Designing a nanobody against ribosomal protein bL21

The chosen site on bL21, a large ribosomal subunit protein from Chloroflexota, posed a problem of mixed chemistry. Its strands placed aliphatic side chains beside tyrosines and charges of both signs, so a binder had to cover greasy surface while accommodating polar neighbors. All structures and binding changes described here came from computer prediction, with nothing measured in the lab.

Target sequence: MKYAIIQSGGKQYRCEEGTTIEVDRLPVAAGAAHTFTDVLLVADEGNVKVGTPTVAGAQVTATALEEFKAPKVVAFRYKAKERQRKKRGHRQIYTRLKIEQIAE

Starting nanobody sequence: QVQLQQSGGGLVQAGGSLRLSCAASGRTSDIIFLGWFRQAPGKEREFVGGILWREGTITYADSVRGRFTISRDDAKATVYLQMNSLKPEDTAVYYCATYSYVTEGGIEKVRLIWGQGTQVTVSS

Computed backbone of the complex, before any changes:
């Protein structure tokens, strides 16, 4: 099995060709190609390359599919017909990408 | 989340040997990779060697291949770095590190976690 670990926005993600990942929002339009060059590790059955910090020459190419917001959890308190201040929780925005190729 | 505790290190003469340990605790089934990095004064942190957790594949940096050996005690979730034929150039702070799964906001991600570091000094 072939996979890579990439860094995007200070976070790390495991990538396999043909699968999807959900990363912190990227400035890419749906349908656009995106290339991750911060590849920290590439594993292929029987082989592994580990970067310090990146594996030189490695890339992960992907196609942006959509942006989405994390589900909002709303808890009502039936307290004092209260003038519950309308409180909108922050919803993290993610970019979903299809992993096309792990090169190197 | 996985936590790492290092042990070992110290002062040794050139040609000597040391053994470092890195014990993982917490959700150790989430480990993808556990390995060793080192940083000499004034230099960037560099990879030394490590193991893919599920696959069992072990790899080494060229500079240590043949001199350093990695082994794992699965029952204790502990990885050992046996360092033989040590050279003054091996002097550094050695860190174990892991890439492991975490879940944040319902999204599975990976987190890079470092041990506390241990000094290895090889005198000539």
């Amino acid at each position: 099995m072939k996979y890579a670990i990439i860094q995007s926005g200070g976070k790390q993600y495991r990538c396999e060709e043909g699968t999807t990942i959900e990363v912190d929002r990227l400035p890419v339009a749906a349908g656009a190609a995106h290339t991750f060059t911060d590849v920290l590790l590439v594993a292929d059955e029987g082989n592994v390359k580990v970067g310090t910090p990146t594996v030189a020459g490695a890339q992960v190419t992907a196609t942006a599919l959509e942006e989405f917001k994390a589900p909002k959890v709303v808890a009502f308190r039936y307290k004092a017909k209260e003038r519950q201040r309308k409180k909108r929780g922050h919803r993290q925005i993610y970019t979903r990408l299809k992993i096309e190729q792990i090169a190197e | 989340q996985v936590q790492l505790q290092q042990s070992g290190g110290g002062l040794v003469q050139a040609g000597g040997s040391l053994r470092l340990s890195c014990a993982a605790s917490g959700r150790t089934s989430d480990i993808i990779f556990l390995g060793w990095f080192r940083q000499a004064p004034g230099k960037e942190r560099e990879f030394v060697g490590g193991i893919l957790w599920r696959e069992g594949t072990i790899t080494y940096a060229d500079s240590v291949r043949g001199r350093f050996t990695i082994s794992r005690d699965d029952a204790k979730a502990t990885v050992y770095l046996q360092m033989n034929s040590l050279k003054p150039e091996d002097t550094a702070v050695y860190y174990c590190a892991t890439y492991s799964y975490v879940t944040e906001g319902g999204i599975e991600k990976v987190r890079l976690i470092w041990g506390q570091g241990t000094q290895v000094t090889v005198s000539s």

Residues are numbered sequentially along each chain, not by an antibody scheme. Each variant was built on the working design, the best so far, which at first was the starting nanobody.

1. I107R replaced a CDR3 isoleucine that rested against the target's Glu22, Phe68 and Tyr94. With this substitution, the binder was expected to bind about as tightly, and the working design stayed. Arginine kept only the Phe68 contact and came near the target's like-charged Arg96, while the binder's Lys109 lost its salt bridge. The contacts did not explain why this cost so little.

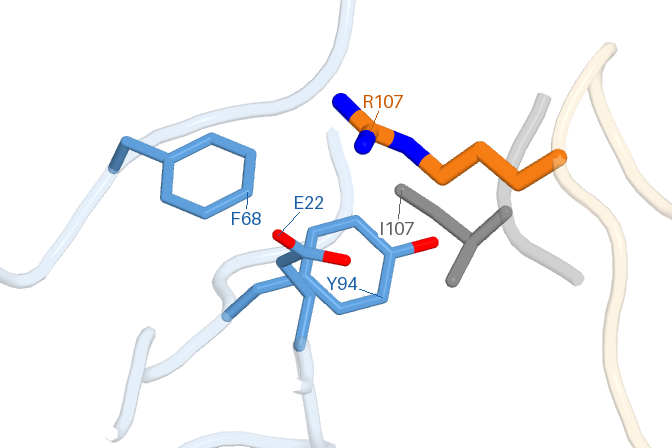
I107R beside the target's Glu22, Phe68 and Tyr94, with the old side chain gray, the new one orange and target residues blue. These views use one predicted model apiece and draw its polar contacts as dashes; the text follows the consensus of the predictions, so the two can differ.

2. T59L changed a CDR2 threonine that touched the target's Val48. In comparison to the working design, the variant showed a large loss of predicted affinity and was dropped. Leucine still reached Val48, but the binder's Phe33 lost the target's Val50. The longer side chain may have disturbed the neighboring packing.

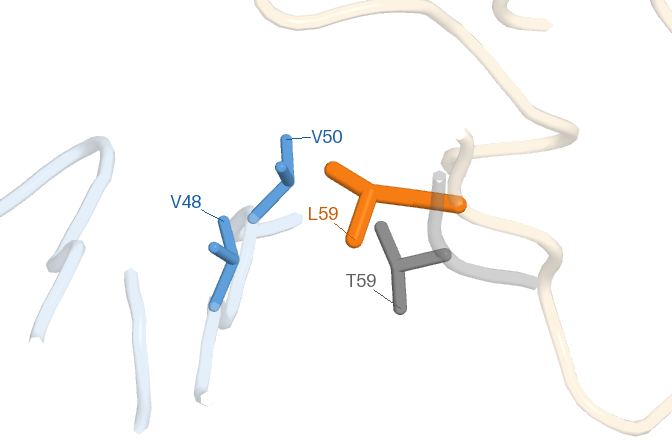
T59L with the target's Val48 and Val50.

3. I32E and Y99F came together. In CDR1, Ile32 lay against the target's Tyr3 and Ile5; in CDR3, Tyr99 covered the target's Ile5, Leu40 and Leu41. The modelled interaction suffered badly, and neither substitution was kept. No reliable binding geometry emerged. A charge on this greasy surface was a plausible cause, but the missing tyrosine hydroxyl could also have mattered.

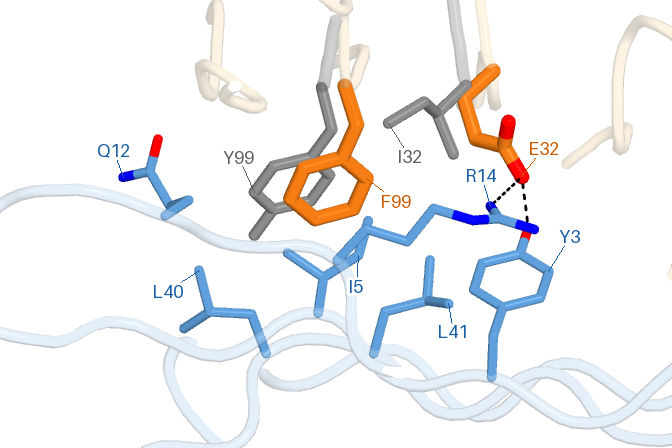
I32E and Y99F near the target's Tyr3, Ile5, Leu40 and Leu41.

4. F33E and L112N altered CDR1's Phe33, which sat on the target's Leu41 and Val50, and CDR3's Leu112, whose backbone hydrogen-bonded to the target's Gln12. Judged against the working design, the pair conferred greatly diminished predicted binding and was discarded. The binder could not be placed with confidence. Burying a carboxylate is costly, which made Glu33 a suspect, though it was never tested alone.

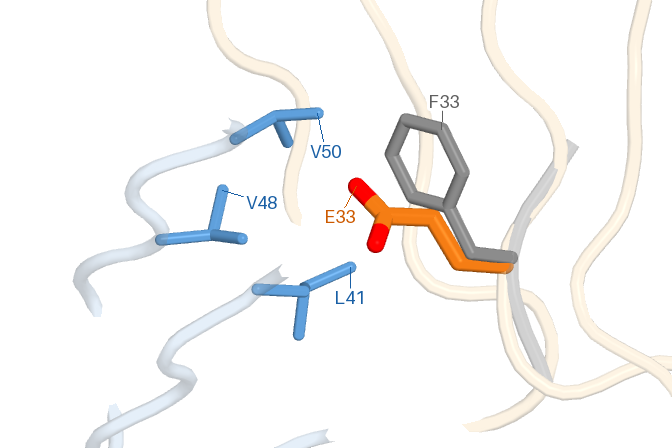
F33E laid onto the earlier design's pose, with the target's Leu41, Val48 and Val50.

5. L52Y and Y101R changed CDR2's Leu52, which touched the target's Leu41 and Val48, and CDR3's Tyr101, which leaned on and hydrogen-bonded to the target's Arg14. One would have expected this variant to bind far more weakly, and it was set aside. Its position on the target was uncertain. Crowding at 52 or repulsion between the two arginines could have been responsible.

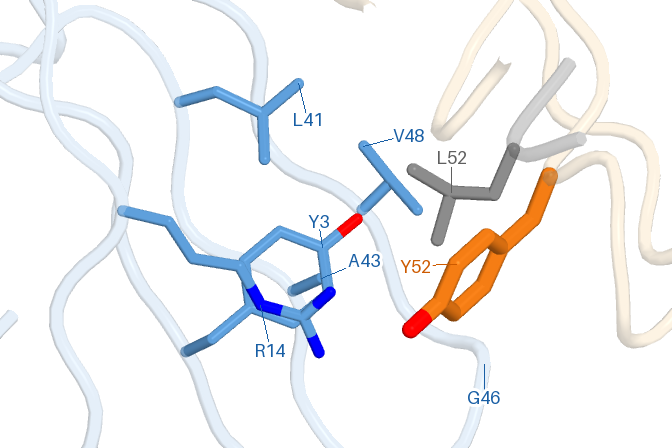
L52Y near the target's Leu41, Ala43 and Val48, with Arg14 also drawn.

6. K109L replaced a CDR3 lysine that lay against the target's Tyr13 and formed a salt bridge with Asp24, while sitting close to the target's Lys11. When leucine went in, predicted affinity rose, and this became the working design. Leu109 nestled against both Lys11 and Tyr13. Relieving repulsion and covering the hydrocarbon stem of Lys11 probably outweighed the loss of the salt bridge and of a framework contact between Phe47 and the target's Thr52.

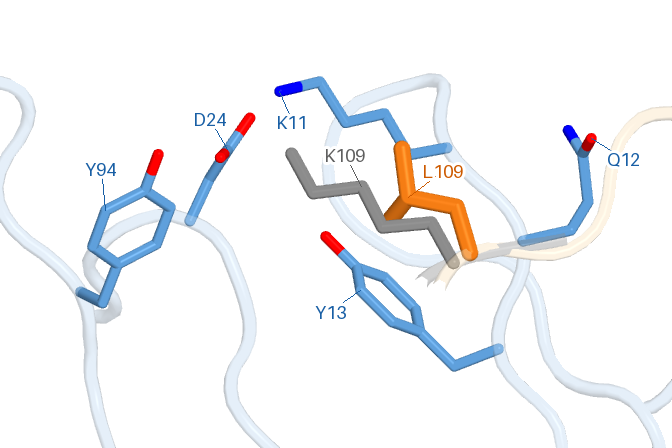
K109L among the target's Lys11, Tyr13 and Asp24.

7. R111K and L112K changed adjacent CDR3 residues. Arg111 only grazed the target's Gln12, to which the Leu112 backbone was hydrogen-bonded. With both lysines, the binder was expected to bind more tightly, and they joined the working design. Each made only glancing contact with Gln12, and the hydrogen bond was gone. The contacts did not explain the gain, and neither substitution could be credited alone.

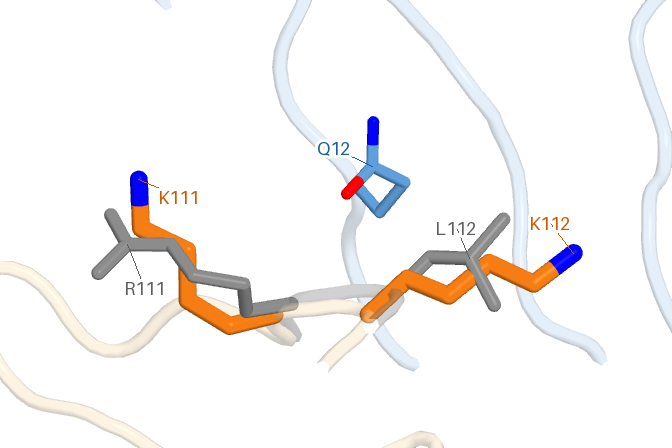
R111K and L112K beside the target's Gln12.

8. L52Y was next tried by itself, on a leucine that now touched the target's Leu41, Ala43 and Val48. Compared with the working design, the variant showed a steep loss of predicted affinity and was rejected. Again no dependable pose emerged. Tyrosine alone was thus enough to upset the modelled complex, perhaps because its ring was too large for the space.

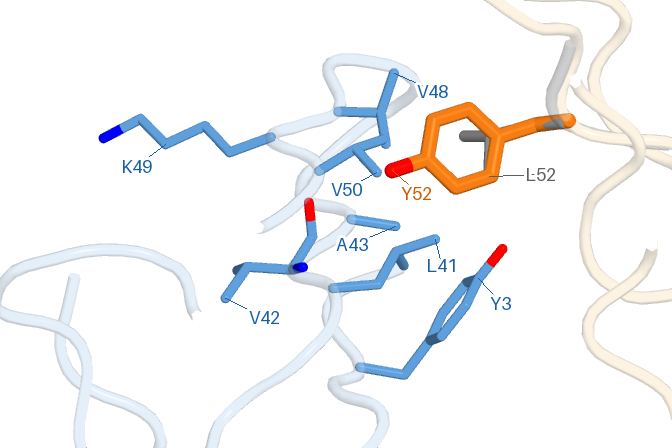
L52Y laid onto the earlier design's pose, near the target's Leu41, Ala43 and Val48.

9. I32A and L109Y shortened the isoleucine on the target's Tyr3 and Ile5 and enlarged the leucine on Lys11 and Tyr13. The predicted interaction suffered, so the working design stood. Tyr109 kept both partners, but Ala32 made no lasting contact, and the binder's Glu55 lost its hydrogen bond and packing with the target's Tyr3. The losses around Tyr3 suggested the alanine as the cause, without proving it.

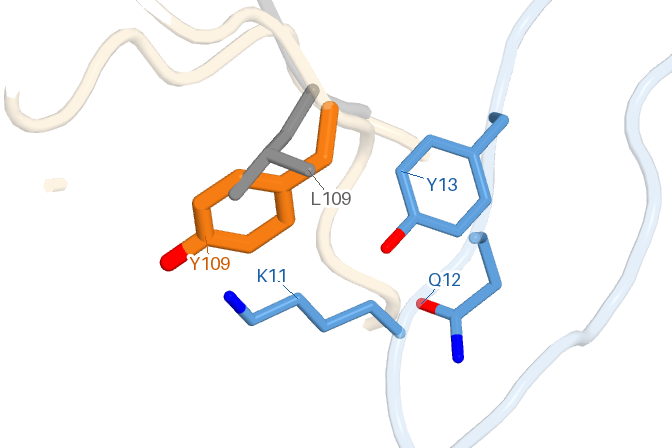
L109Y with the target's Lys11, Gln12 and Tyr13.

10. Y99V and L109R replaced the tyrosine spanning the target's Ile5, Leu40 and Leu41 and the leucine on Lys11 and Tyr13. Judged against the working design, they conferred much poorer predicted binding and were dropped. Val99 reached only Ile5, and the binder's Ile32 and Leu52 each lost a contact. Arg109 kept its packing but returned a positive charge to the side of Lys11. Lost coverage and repulsion may both have contributed.

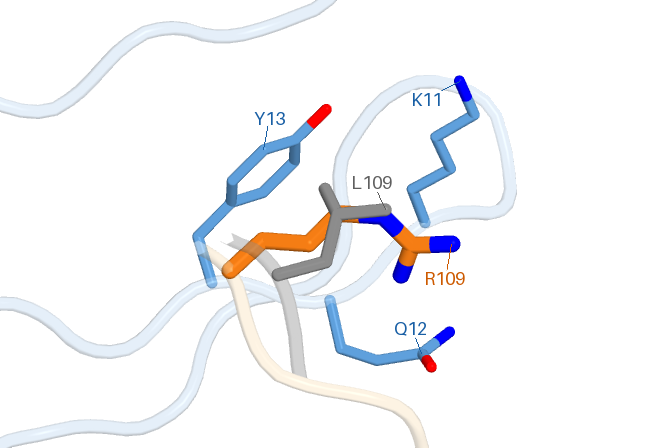
L109R with the target's Lys11, Gln12 and Tyr13.

11. L52F put a phenyl ring in place of the leucine touching the target's Leu41, Ala43 and Val48. One would have expected this variant to bind much more weakly, and leucine stayed. Phenylalanine kept all three partners and added the target's Tyr3, but the binder's Glu55 lost its hold on that tyrosine. Since both aromatic residues fared badly here, bulk seemed a likelier problem than tyrosine's hydroxyl.

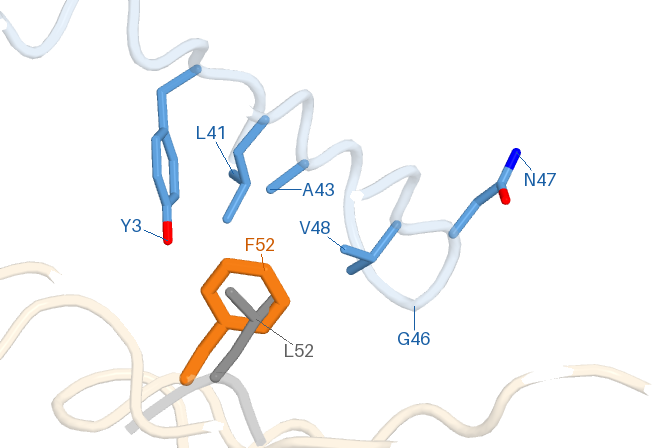
L52F among the target's Tyr3, Leu41, Ala43 and Val48.

12. V110T altered a CDR3 valine that touched the target's Ile5, Gln12, Tyr13 and Arg14 and shared a main-chain hydrogen bond with Gln12. When threonine went in, predicted affinity fell, and the substitution was not kept. The main-chain bond survived, while packing on Arg14 gave way to a hydrogen bond with its backbone. The two side chains are similar in shape, so the new bond probably failed to repay the cost of shielding a hydroxyl from water.

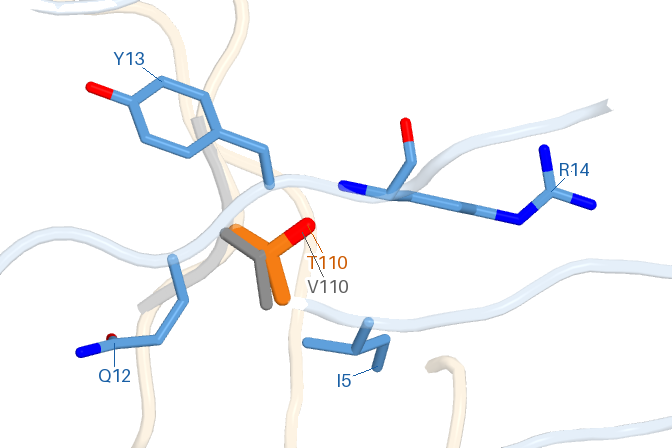
V110T with the target's Ile5, Gln12, Tyr13 and Arg14.

13. Y99S removed the ring that covered the target's Ile5, Leu40 and Leu41. With serine there, the binder was expected to bind far less tightly, and tyrosine was retained. The prediction settled on no convincing arrangement. A small polar side chain presumably could not bridge three aliphatic residues, consistent with valine's short reach earlier.

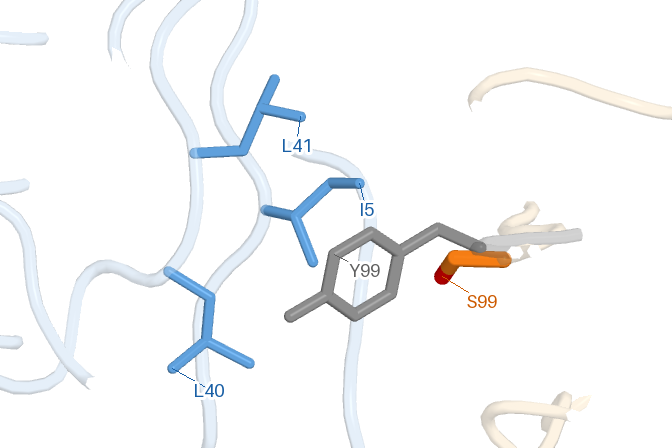
Y99S laid onto the earlier design's pose, with the target's Ile5, Leu40 and Leu41.

14. I107N and K111S changed the isoleucine on the target's Glu22, Phe68 and Tyr94 and the lysine that skimmed Gln12. In comparison to the working design, the variant showed a loss of predicted affinity and was set aside. Asn107 only brushed Glu22 and Tyr94, and Ser111 remained marginal. Reduced packing at 107 was a possible cause, though arginine had been tolerated there and the serine's effect was not isolated.

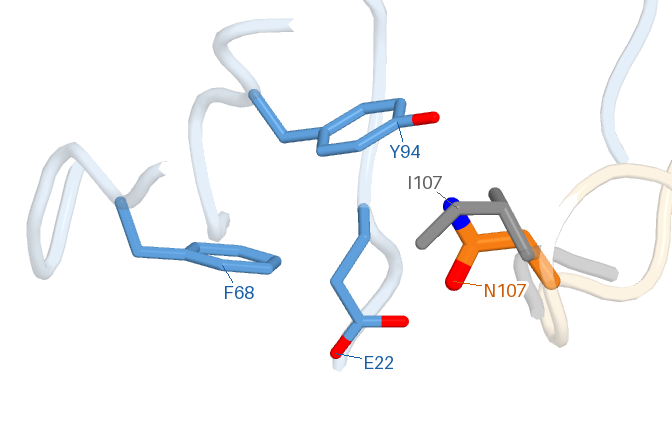
I107N near the target's Glu22, Phe68 and Tyr94.

15. V110L lengthened the valine that sat among the target's Ile5, Gln12, Tyr13 and Arg14, its backbone bonded to that of Gln12. The modelled interaction suffered severely, and valine stayed. Leucine touched the same residues but lost the main-chain bond. The binder's Tyr101 also lost its hydrogen bond to Arg14, and its Ile32 and Ile107 each lost a contact. The extra length may have pried the loop away from the strand.

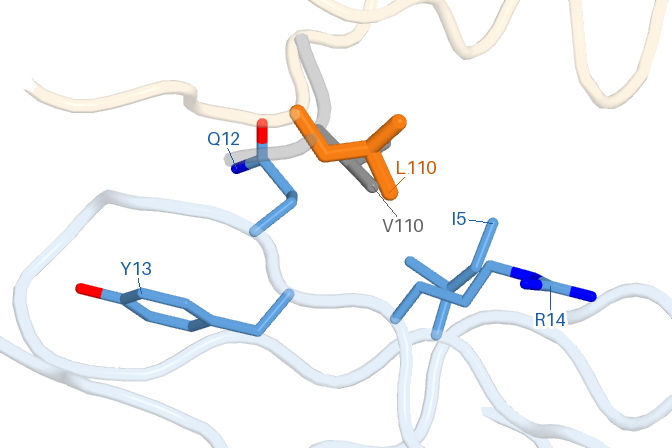
V110L with the target's Ile5, Gln12, Tyr13 and Arg14.

16. Y101D replaced the tyrosine that lay against and hydrogen-bonded to the target's Arg14. Judged against the working design, it conferred improved predicted binding and was carried forward. Asp101 formed a salt bridge with Arg14. A complementary charge apparently served this arginine better than a neutral ring did.

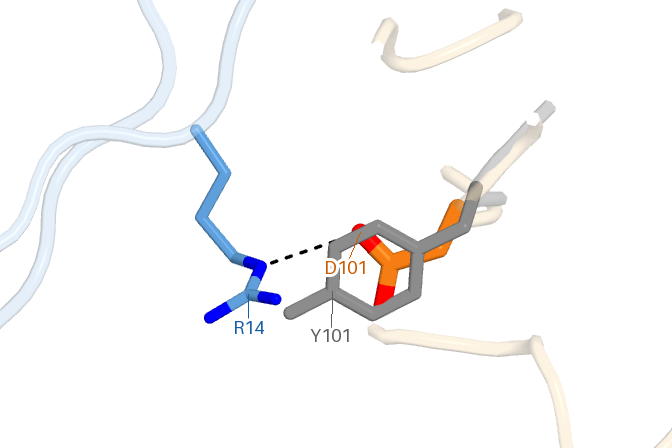
Y101D beside the target's Arg14.

17. E108D shortened a CDR3 glutamate that had only slight contact with the target's Tyr13. One would have expected this variant to bind about as tightly as the working design, which was left unchanged. Aspartate was equally peripheral, so there was probably little to gain or lose.

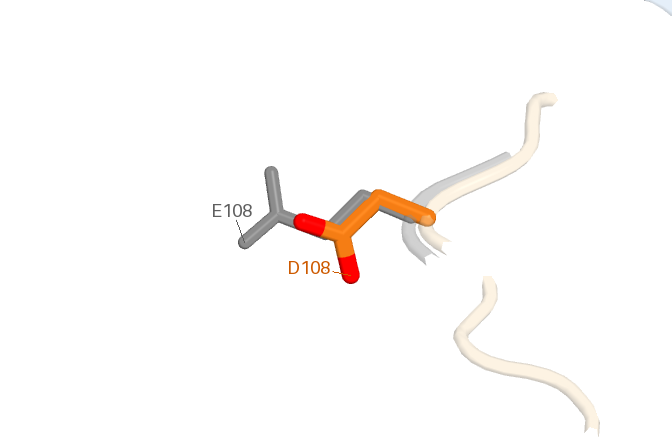
E108D, with no target residue close enough to be drawn.

The best design overall was variant 16, carrying K109L, R111K, L112K and Y101D. It was predicted to bind far better than the starting nanobody, and its interface was modelled with confidence.

Final nanobody sequence: QVQLQQSGGGLVQAGGSLRLSCAASGRTSDIIFLGWFRQAPGKEREFVGGILWREGTITYADSVRGRFTISRDDAKATVYLQMNSLKPEDTAVYYCATYSDVTEGGIELVKKIWGQGTQVTVSS

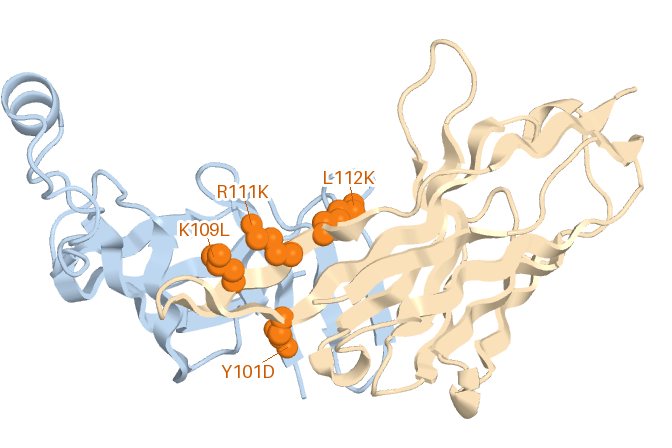
The whole final complex, with the target pale blue, the binder pale orange and the side chains that differ from the start as orange spheres.

The predictions favored a closely fitted hydrophobic core. The binder's Tyr99 supplied a broad ring over the target's Ile5, Leu40 and Leu41, with the binder's Ile32 and Phe33 extending that cover to Tyr3 and Val50. In CDR2, they favored leucine at 52 and threonine at 59 beside the target's Val48, while Glu55 hydrogen-bonded to the target's Tyr3.

Along the target's strand from Lys11 to Arg14, they favored a binder with uncharged leucine at 109, a compact nonpolar valine at 110 whose backbone paired with Gln12, and aspartate at 101 opposite Arg14. Lysines at 111 and 112 were favored as a pair for unclear reasons, and position 108 accepted either acid. The changes to avoid were aromatic rings at 52, leucine at 59 or 110, a hydroxyl at 110 and small residues at 99. Less certainly, the predictions also argued against acids at 32 or 33 and positive charges facing the target's Lys11 or Arg14.